# Side-chain choices in a minibinder against a DUF488 protein

The surface this binder covers is made mostly of one helix and several loops, where leucines, prolines and aromatic rings lie among charged side chains. It belongs to the target, a DUF488 domain-containing protein from candidate phyla bacteria.

Target sequence: MNIVTKRIYEPATTTDGHRVLIMRLWPRGIRKERVSVWLKELGPVPELLRAYLDKALTWEQYVPRYLAGLERPEAQAALAEVRRRADDGRVTLLCGCPDETRCHRSLLRTYLLDSPRVATPRPRRSPAEPRPRRPPAGPRRAGRRRA

Starting minibinder, 89 residues: GMSIAEEVKELLEEKLKESGLDKSVDFVVAEENGTVFALLENAKDPRIEDVAEAIKEELKAKYNFKLNVFTDPEKGNYALLIFELEKKQ

Predicted structure:
Amino acid sequence: MNIVTKRIYEPATTTDGHRVLIMRLWPRGIRKERVSVWLKELGPVPELLRAYLDKALTWEQYVPRYLAGLERPEAQAALAEVRRRADDGRVTLLCGCPDETRCHRSLLRTYLLDSPRVATPRPRRSPAEPRPRRPPAGPRRAGRRRA
Amino acid sequence: GMSIAEEVKELLEEKLKESGLDKSVDFVVAEENGTVFALLENAKDPRIEDVAEAIKEELKAKYNFKLNVFTDPEKGNYALLIFELEKKQ
Repeated sequence: MNIVTKRIYEPATTTDGHRVLIMRLWPRGIRKERVSVWLKELGPVPELLRAYLDKALTWEQYVPRYLAGLERPEAQAALAEVRRRADDGRVTLLCGCPDETRCHRSLLRTYLLDSPRVATPRPRRSPAEPRPRRPPAGPRRAGRRRA
Repeated sequence: GMSIAEEVKELLEEKLKESGLDKSVDFVVAEENGTVFALLENAKDPRIEDVAEAIKEELKAKYNFKLNVFTDPEKGNYALLIFELEKKQ
């Protein structure tokens, strides 16, 4: 797959291919035509972002929580869309963070390159992915829930 | 001194109160690698734009910087990203 990352405020070029915005918030001053698709479900959930900003989490604690969030059904649907576009050409993952080394766009790129796409037309129910990022089916605690 | 993140936090507290939004808008401010992140929640009131502008103007007196704004007005989330920040001489 040809997947790269870029900051949303960097100039768009024809070599960007599919420009995919992966933020929950929209960048002020950017027209919708500047992106091919807005997949907000691939941005960190607000609660996670707040916990990181509030220093309740280190970066090392943030990373696995972001990646675990990709196992949610809406995120899996968005990942399938990215993979479909990557079959057609380059995908450029966009967000606003100035530091690529501390940004979910780089985490997501690595996740996509390490994970095979699900088989079509029966996505996500198939065991096609080598290791889903979801936790095991509710630890299978016999009738007990986690508090 | 006060860190830039602490300075932005104090400005947010002040400007939200001046706009009558301090009881409804919640926020967090952090700094990492010379970038300040401010995330505001329950920020659906259009006066939040006046708060953001007032903070920008206060910072311009002391700093050169870039500022990006990110919004989800439906959820009431409003973020300021302040970066490439240098103290004026």

All structures and outcomes here are computed, with no assay behind them. Each mutant is built from, and compared with, the working design, meaning the best design so far. Target residues are labelled as such, and all others are the binder's.

## Mutant 1

What do F37→H and D72→K do to predicted binding?

Result: It becomes far weaker, and the starting design stays. F37, on strand 2, rests against target L53, while loop residue D72 only grazes target R24 and L25. The mutant cannot be placed reliably on the target. Polar histidine may be a poor partner for leucine, but the charge reversal could also matter.

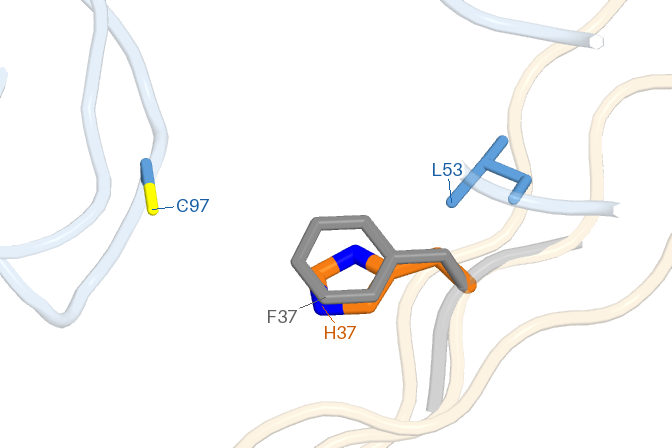
F37→H near target L53 and C97, overlaid on the earlier pose, with the old side chain gray, the new one orange and target residues blue. Throughout, dashed lines are the polar contacts of just the one model drawn; the text goes by what most predictions agree on, which may be fewer bonds.

## Mutant 2

Does the mutant with F27→K and L39→F lose predicted affinity?

Result: Yes, a great deal, and it is set aside. F27, on strand 1, hydrogen-bonds to target R50 through its backbone, as lysine could in principle. L39, on strand 2, lies against target R50 and L53, where a ring may not fit. No dependable pose emerges to test that idea.

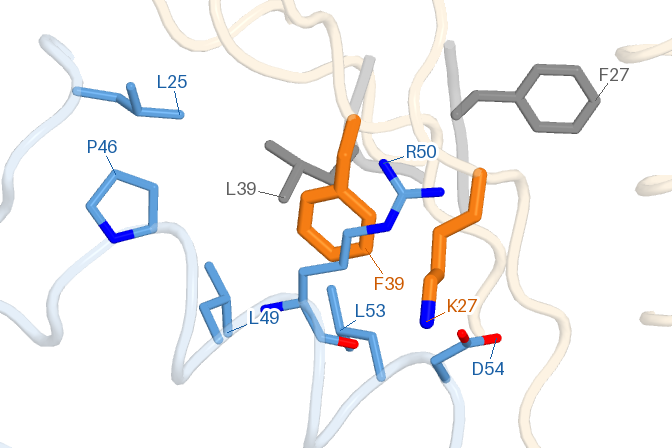
F27→K and L39→F, overlaid on the earlier pose, near target L49, R50, L53 and D54.

## Mutant 3

If E10→A and E49→W were the only differences from the working design, would predicted binding stay the same?

Result: No, it increases, and both substitutions are carried forward. Position 10, on helix 1, has no lasting target contact either way. On helix 2, the salt bridge from E49 to target R28 gives way to tryptophan lying against that arginine, a pairing that often suits a broad aromatic ring.

The binder also shifts. P73 meets target W26 and W38, and E74 pairs with target K40, while L39, N77 and L81 leave target L53, L25 and P98, respectively. W49 is the likelier cause, though it is not tested alone.

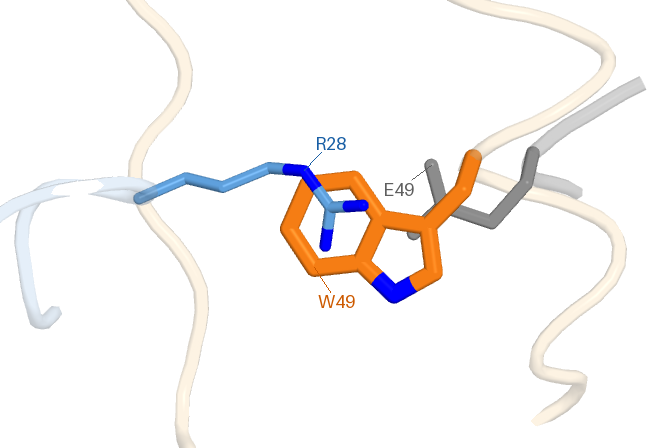
E49→W beside target R28.

## Mutant 4

How do L39→F and T71→Y affect modelled binding?

Result: It weakens sharply, and neither is kept. In the working design, L39 touches target L49 and R50, and T71, on strand 3, shares a backbone hydrogen bond with target W26. The mutant has no trustworthy pose. L39→F also appears in mutant 2, which casts suspicion on the phenylalanine.

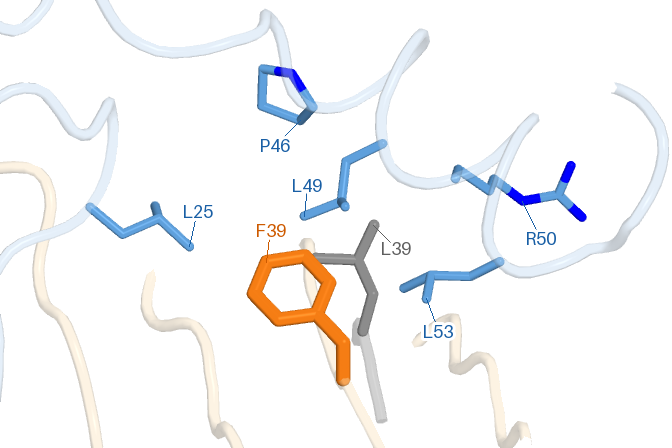
L39→F, overlaid on the earlier pose, near target P46, L49, R50 and L53.

## Mutant 5

Is predicted affinity lost with L39→I and L80→G?

Result: Yes, heavily, so both leucines stay. L39 and L80, the latter on strand 4, both press against target L49. Glycine removes a side chain and tends to destabilize strands, while isoleucine branches closer to the backbone. Either could disturb this nonpolar patch, but the mutant's placement is too uncertain to tell.

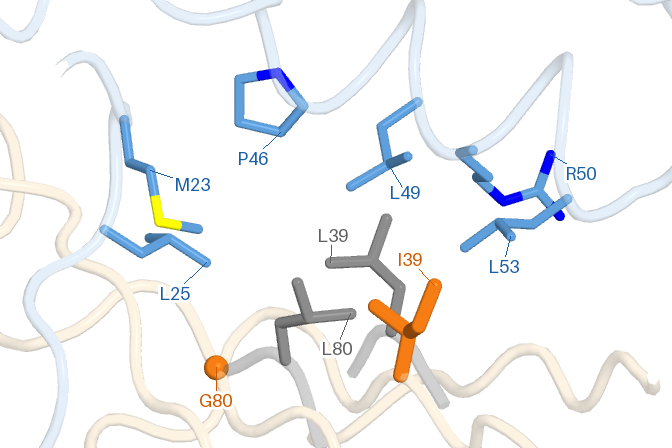
L39→I and L80→G, overlaid on the earlier pose, near target L25, P46, L49 and R50.

## Mutant 6

With only N33→K and Y78→I changed, would computed binding hold steady?

Result: No, it falls steeply, and the pair is dropped. Loop residue N33 merely brushes target D99. Y78, on strand 4, covers target L25 and P46 and hydrogen-bonds to target E47. Isoleucine has neither the ring nor the hydroxyl, which may be why no reliable complex is predicted.

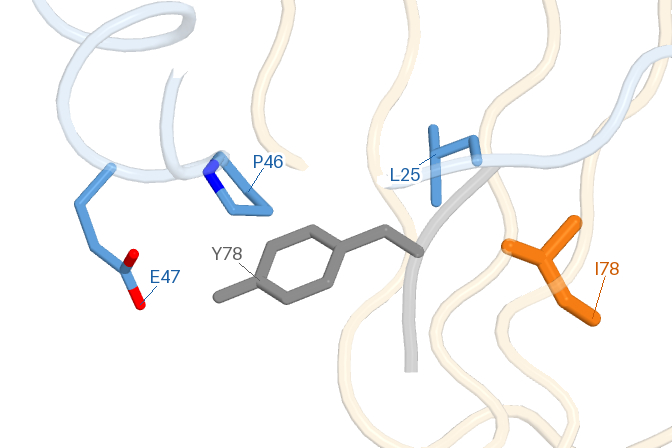
Y78→I, overlaid on the earlier pose, near target L25, P46 and E47.

## Mutant 7

What consequence do E31→R and L80→H have for predicted binding?

Result: It becomes much weaker, and the working design stands. E31, on strand 1, just reaches target K55, so arginine could bring like charges together. Histidine puts a polar ring where L80 meets target L49. With no settled pose, both explanations are guesses, though mutant 5 also suffers when L80 is replaced.

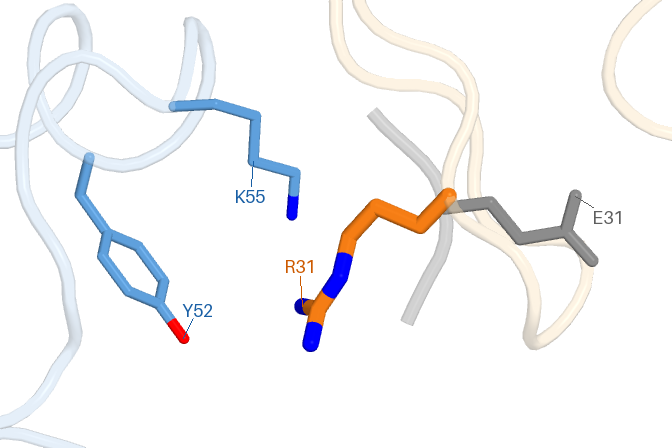
E31→R, overlaid on the earlier pose, near target Y52 and K55.

## Mutant 8

Does the mutant carrying V28→I and F70→W lose modelled affinity?

Result: Yes, and it is not kept. F70, on strand 3, nestles among target Y9, M23, L25, W26, P27 and G96. Tryptophan retains these, reaches target I8, L21 and C95, and hydrogen-bonds to target Y9. On strand 1, I28 adds target R50 to valine's contacts with target L53 and D54.

However, the pose shifts and Y78 leaves target L25. The larger side chains may gain their contacts at the expense of the overall fit.

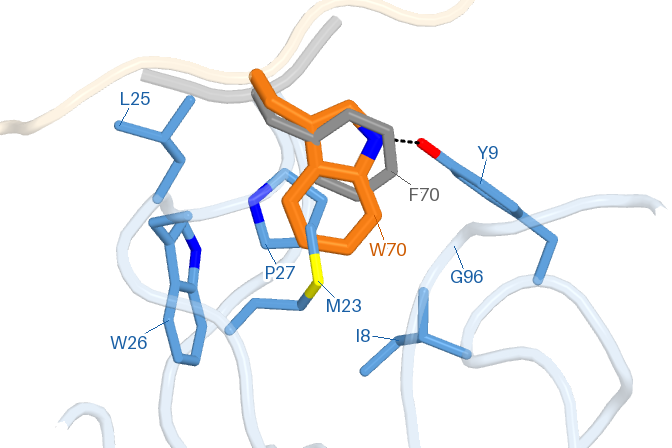
F70→W among target I8, Y9, M23, L25, W26, P27 and G96.

## Mutant 9

If E53→D and F65→V were the only changes, would predicted binding remain the same?

Result: No, it strengthens, and both join the working design. E53, on helix 2, has no persistent partner on the target, whereas the shorter aspartate forms a salt bridge with target R28. Position 65, on strand 3, makes no stable target contact before or after. Elsewhere, F37 now reaches target C97. The new bridge may help, but so may an indirect effect of V65.

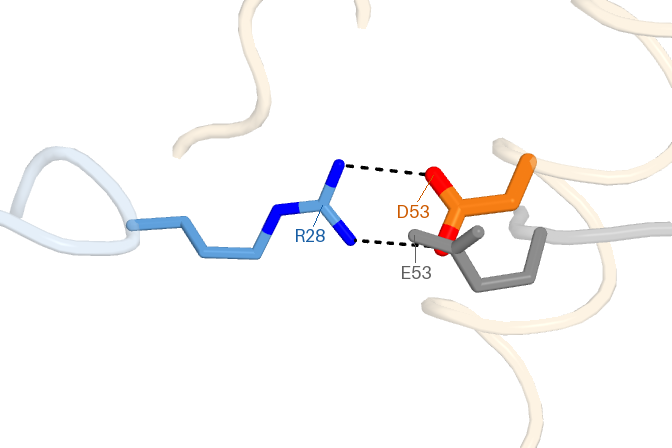
E53→D beside target R28.

## Mutant 10

What happens to computed binding with V28→L and N33→I?

Result: It weakens, so neither is retained. Leucine touches target R50, L53 and D54 just as valine now does, and position 33 still only skims target D99. The losses lie elsewhere: salt bridges from D26 to target R50 and from E32 to target R102, and the contact of F37 with target C97. Extra bulk at position 28 may nudge strand 1 out of place.

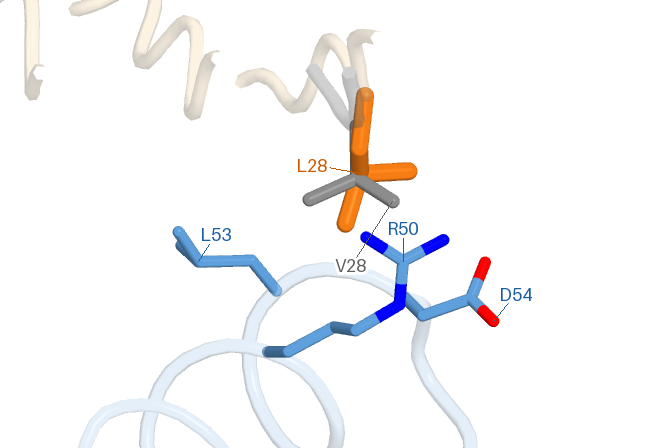
V28→L against target R50, L53 and D54.

## Mutant 11

Do V69→I and A79→K cost the binder any predicted affinity?

Result: No, it is about the same, and the working design is unchanged. On strand 3, I69 keeps valine's backbone hydrogen bond and close contact with target R28. On strand 4, A79 hardly reaches target L25, and lysine finds no steady partner. Little changes at the interface, which fits the outcome.

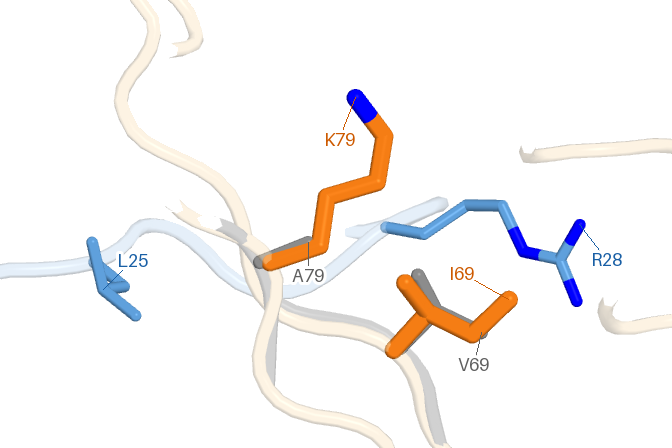
V69→I and A79→K with target L25 and R28.

## Mutant 12

Would modelled binding be unchanged if only T71→E and I82→R were made?

Result: No, it drops greatly, and both are discarded. E71 keeps the backbone bond to target W26 and gains a salt bridge with target R28, while D53 loses its own. I82, on strand 4, sits against target G96 and P98. Arginine there hydrogen-bonds to the backbone of target G96 but comes close to target R7.

F37 and E84 also part from target C97 and P98, respectively. Repulsion and looser packing around this loop are plausible causes, although E71 may contribute.

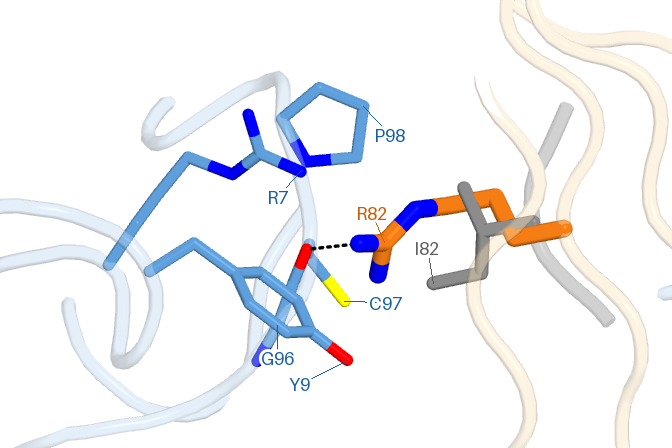
I82→R near target R7, G96, C97 and P98.

## Mutant 13

How does predicted binding respond to V28→I and P73→K?

Result: It becomes far weaker, and the mutant is set aside. V28 lies against the target helix, and loop residue P73 against target W26 and W38. Proline pairs well with aromatic faces and stiffens a loop, benefits that lysine may forfeit. No credible pose shows this, however, and V28→I may share the blame.

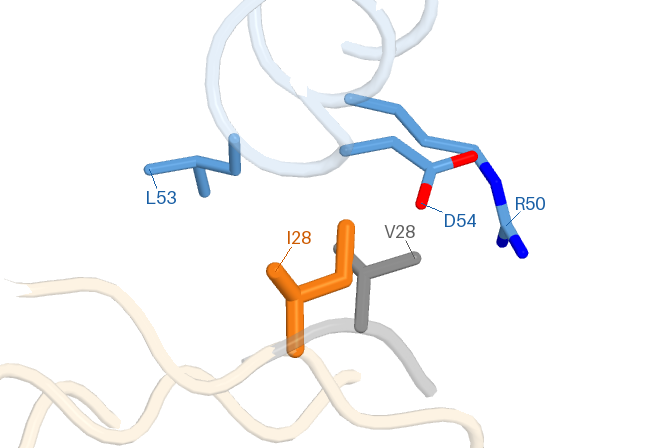
V28→I, overlaid on the earlier pose, near target R50, L53 and D54.

## Mutant 14

Does the mutant with V69→I and T71→Y lose computed affinity?

Result: No, it is roughly preserved, though neither substitution is adopted. The backbone bonds to target R28 and W26 survive, and the tyrosine leans on both residues. The salt bridges from D26 to target R50 and from D53 to target R28 disappear, so they seem dispensable or replaceable. Tolerance of Y71 here also points further toward L39→F as the trouble in mutant 4.

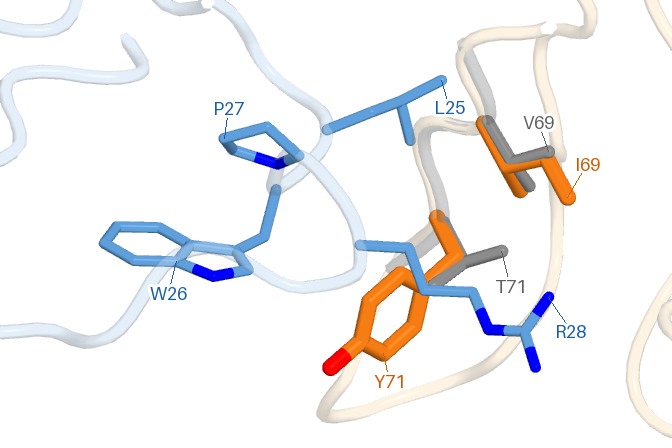
V69→I and T71→Y beside target L25, W26, P27 and R28.

## Mutant 15

With V28→I and L39→S as the sole differences, would predicted binding stay level?

Result: No, it decreases sharply, and the working design stands. V28 and L39 together cover target L49, R50, L53 and D54. Small, polar serine probably cannot fill leucine's place, and every mutant that enlarges V28 also fares worse. The pose is too uncertain to separate these effects.

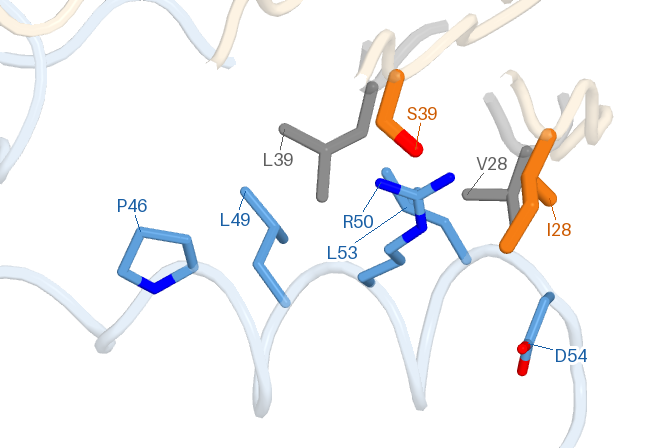
V28→I and L39→S, overlaid on the earlier pose, near target L49, R50, L53 and D54.

## Mutant 16

What effect do E32→Y and D53→Y have on modelled binding?

Result: It weakens, and both acidic residues stay. E32, on strand 1, touches and hydrogen-bonds to target Y52 and forms a salt bridge with target R102. Tyrosine still contacts target Y52, bonding to its backbone, but loses the bridge. Y53 likewise trades its salt bridge with target R28 for a glancing contact. Since mutant 14 tolerates losing that bridge, E32 may be the costlier loss.

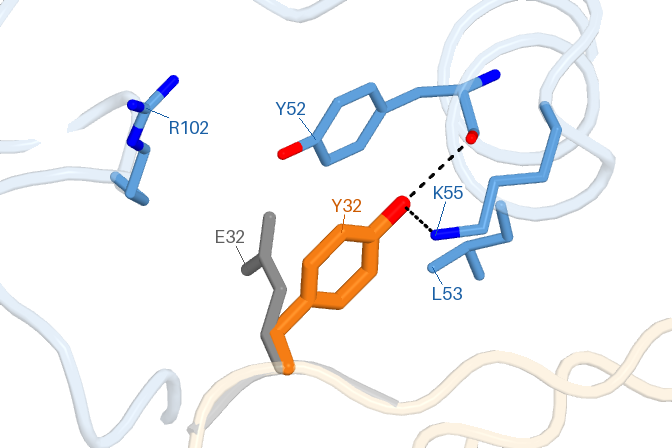
E32→Y near target Y52, L53, K55 and R102.

## Mutant 17

Is predicted affinity lost with A30→L and V69→W?

Result: Yes, and neither is carried forward. A30, on strand 1, touches target L53, and leucine extends to target Y52 and K55 as well. W69 keeps its hold on target R28 and adds a backbone hydrogen bond to target Y9, while D53 loses its salt bridge. Crowding is possible, but the contacts do not clearly explain the decline.

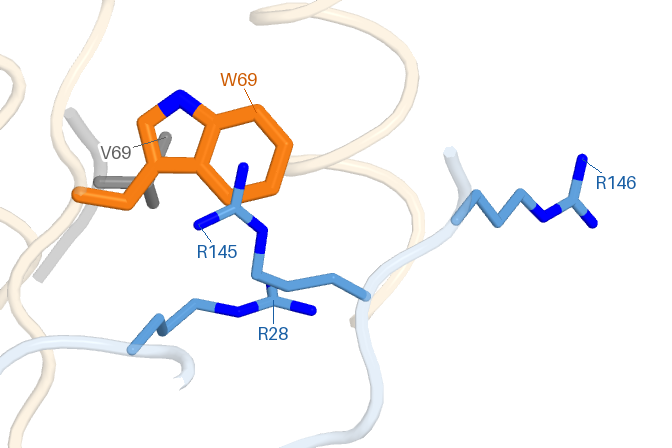
V69→W with target R28, R145 and R146, the old binder overlaid on the new pose.

## What the target asks of a binder

The best design is mutant 9, which carries E10→A, E49→W, E53→D and F65→V. Its predicted binding is far better than the starting design's, and its interface is modelled with confidence.

Final sequence: GMSIAEEVKALLEEKLKESGLDKSVDFVVAEENGTVFALLENAKDPRIWDVADAIKEELKAKYNVKLNVFTDPEKGNYALLIFELEKKQ

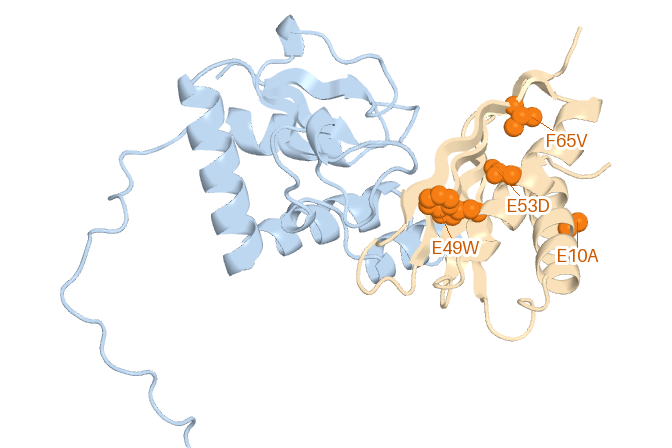
The final complex, with the target pale blue, the binder pale orange and side chains that differ from the start as orange spheres.

Because substitutions come in pairs, preferences at single positions remain inferences. Against the target helix, the predictions favor nonpolar side chains of closely matched size: valine at 28, alanine at 30, phenylalanine at 37, and leucine at 39 and 80. Nearby, they favor the ring of Y78 over target L25 and P46.

Along the target loops, the favored design bonds the backbones of V69 and T71 to target R28 and W26, and tolerates isoleucine and tyrosine at those respective positions. It seats F70 in a largely nonpolar pocket, P73 against target W26 and W38, and I82 against target G96 and P98. It meets target R28 with aromatic W49 and short, acidic D53, and target R102 with acidic E32.

The predictions disfavor mutants that enlarge V28 or F70, replace L39 or L80, remove the rings at 73 or 78, or bring positive charge near target R7. A larger side chain may touch more of this target and still leave the design with weaker predicted binding.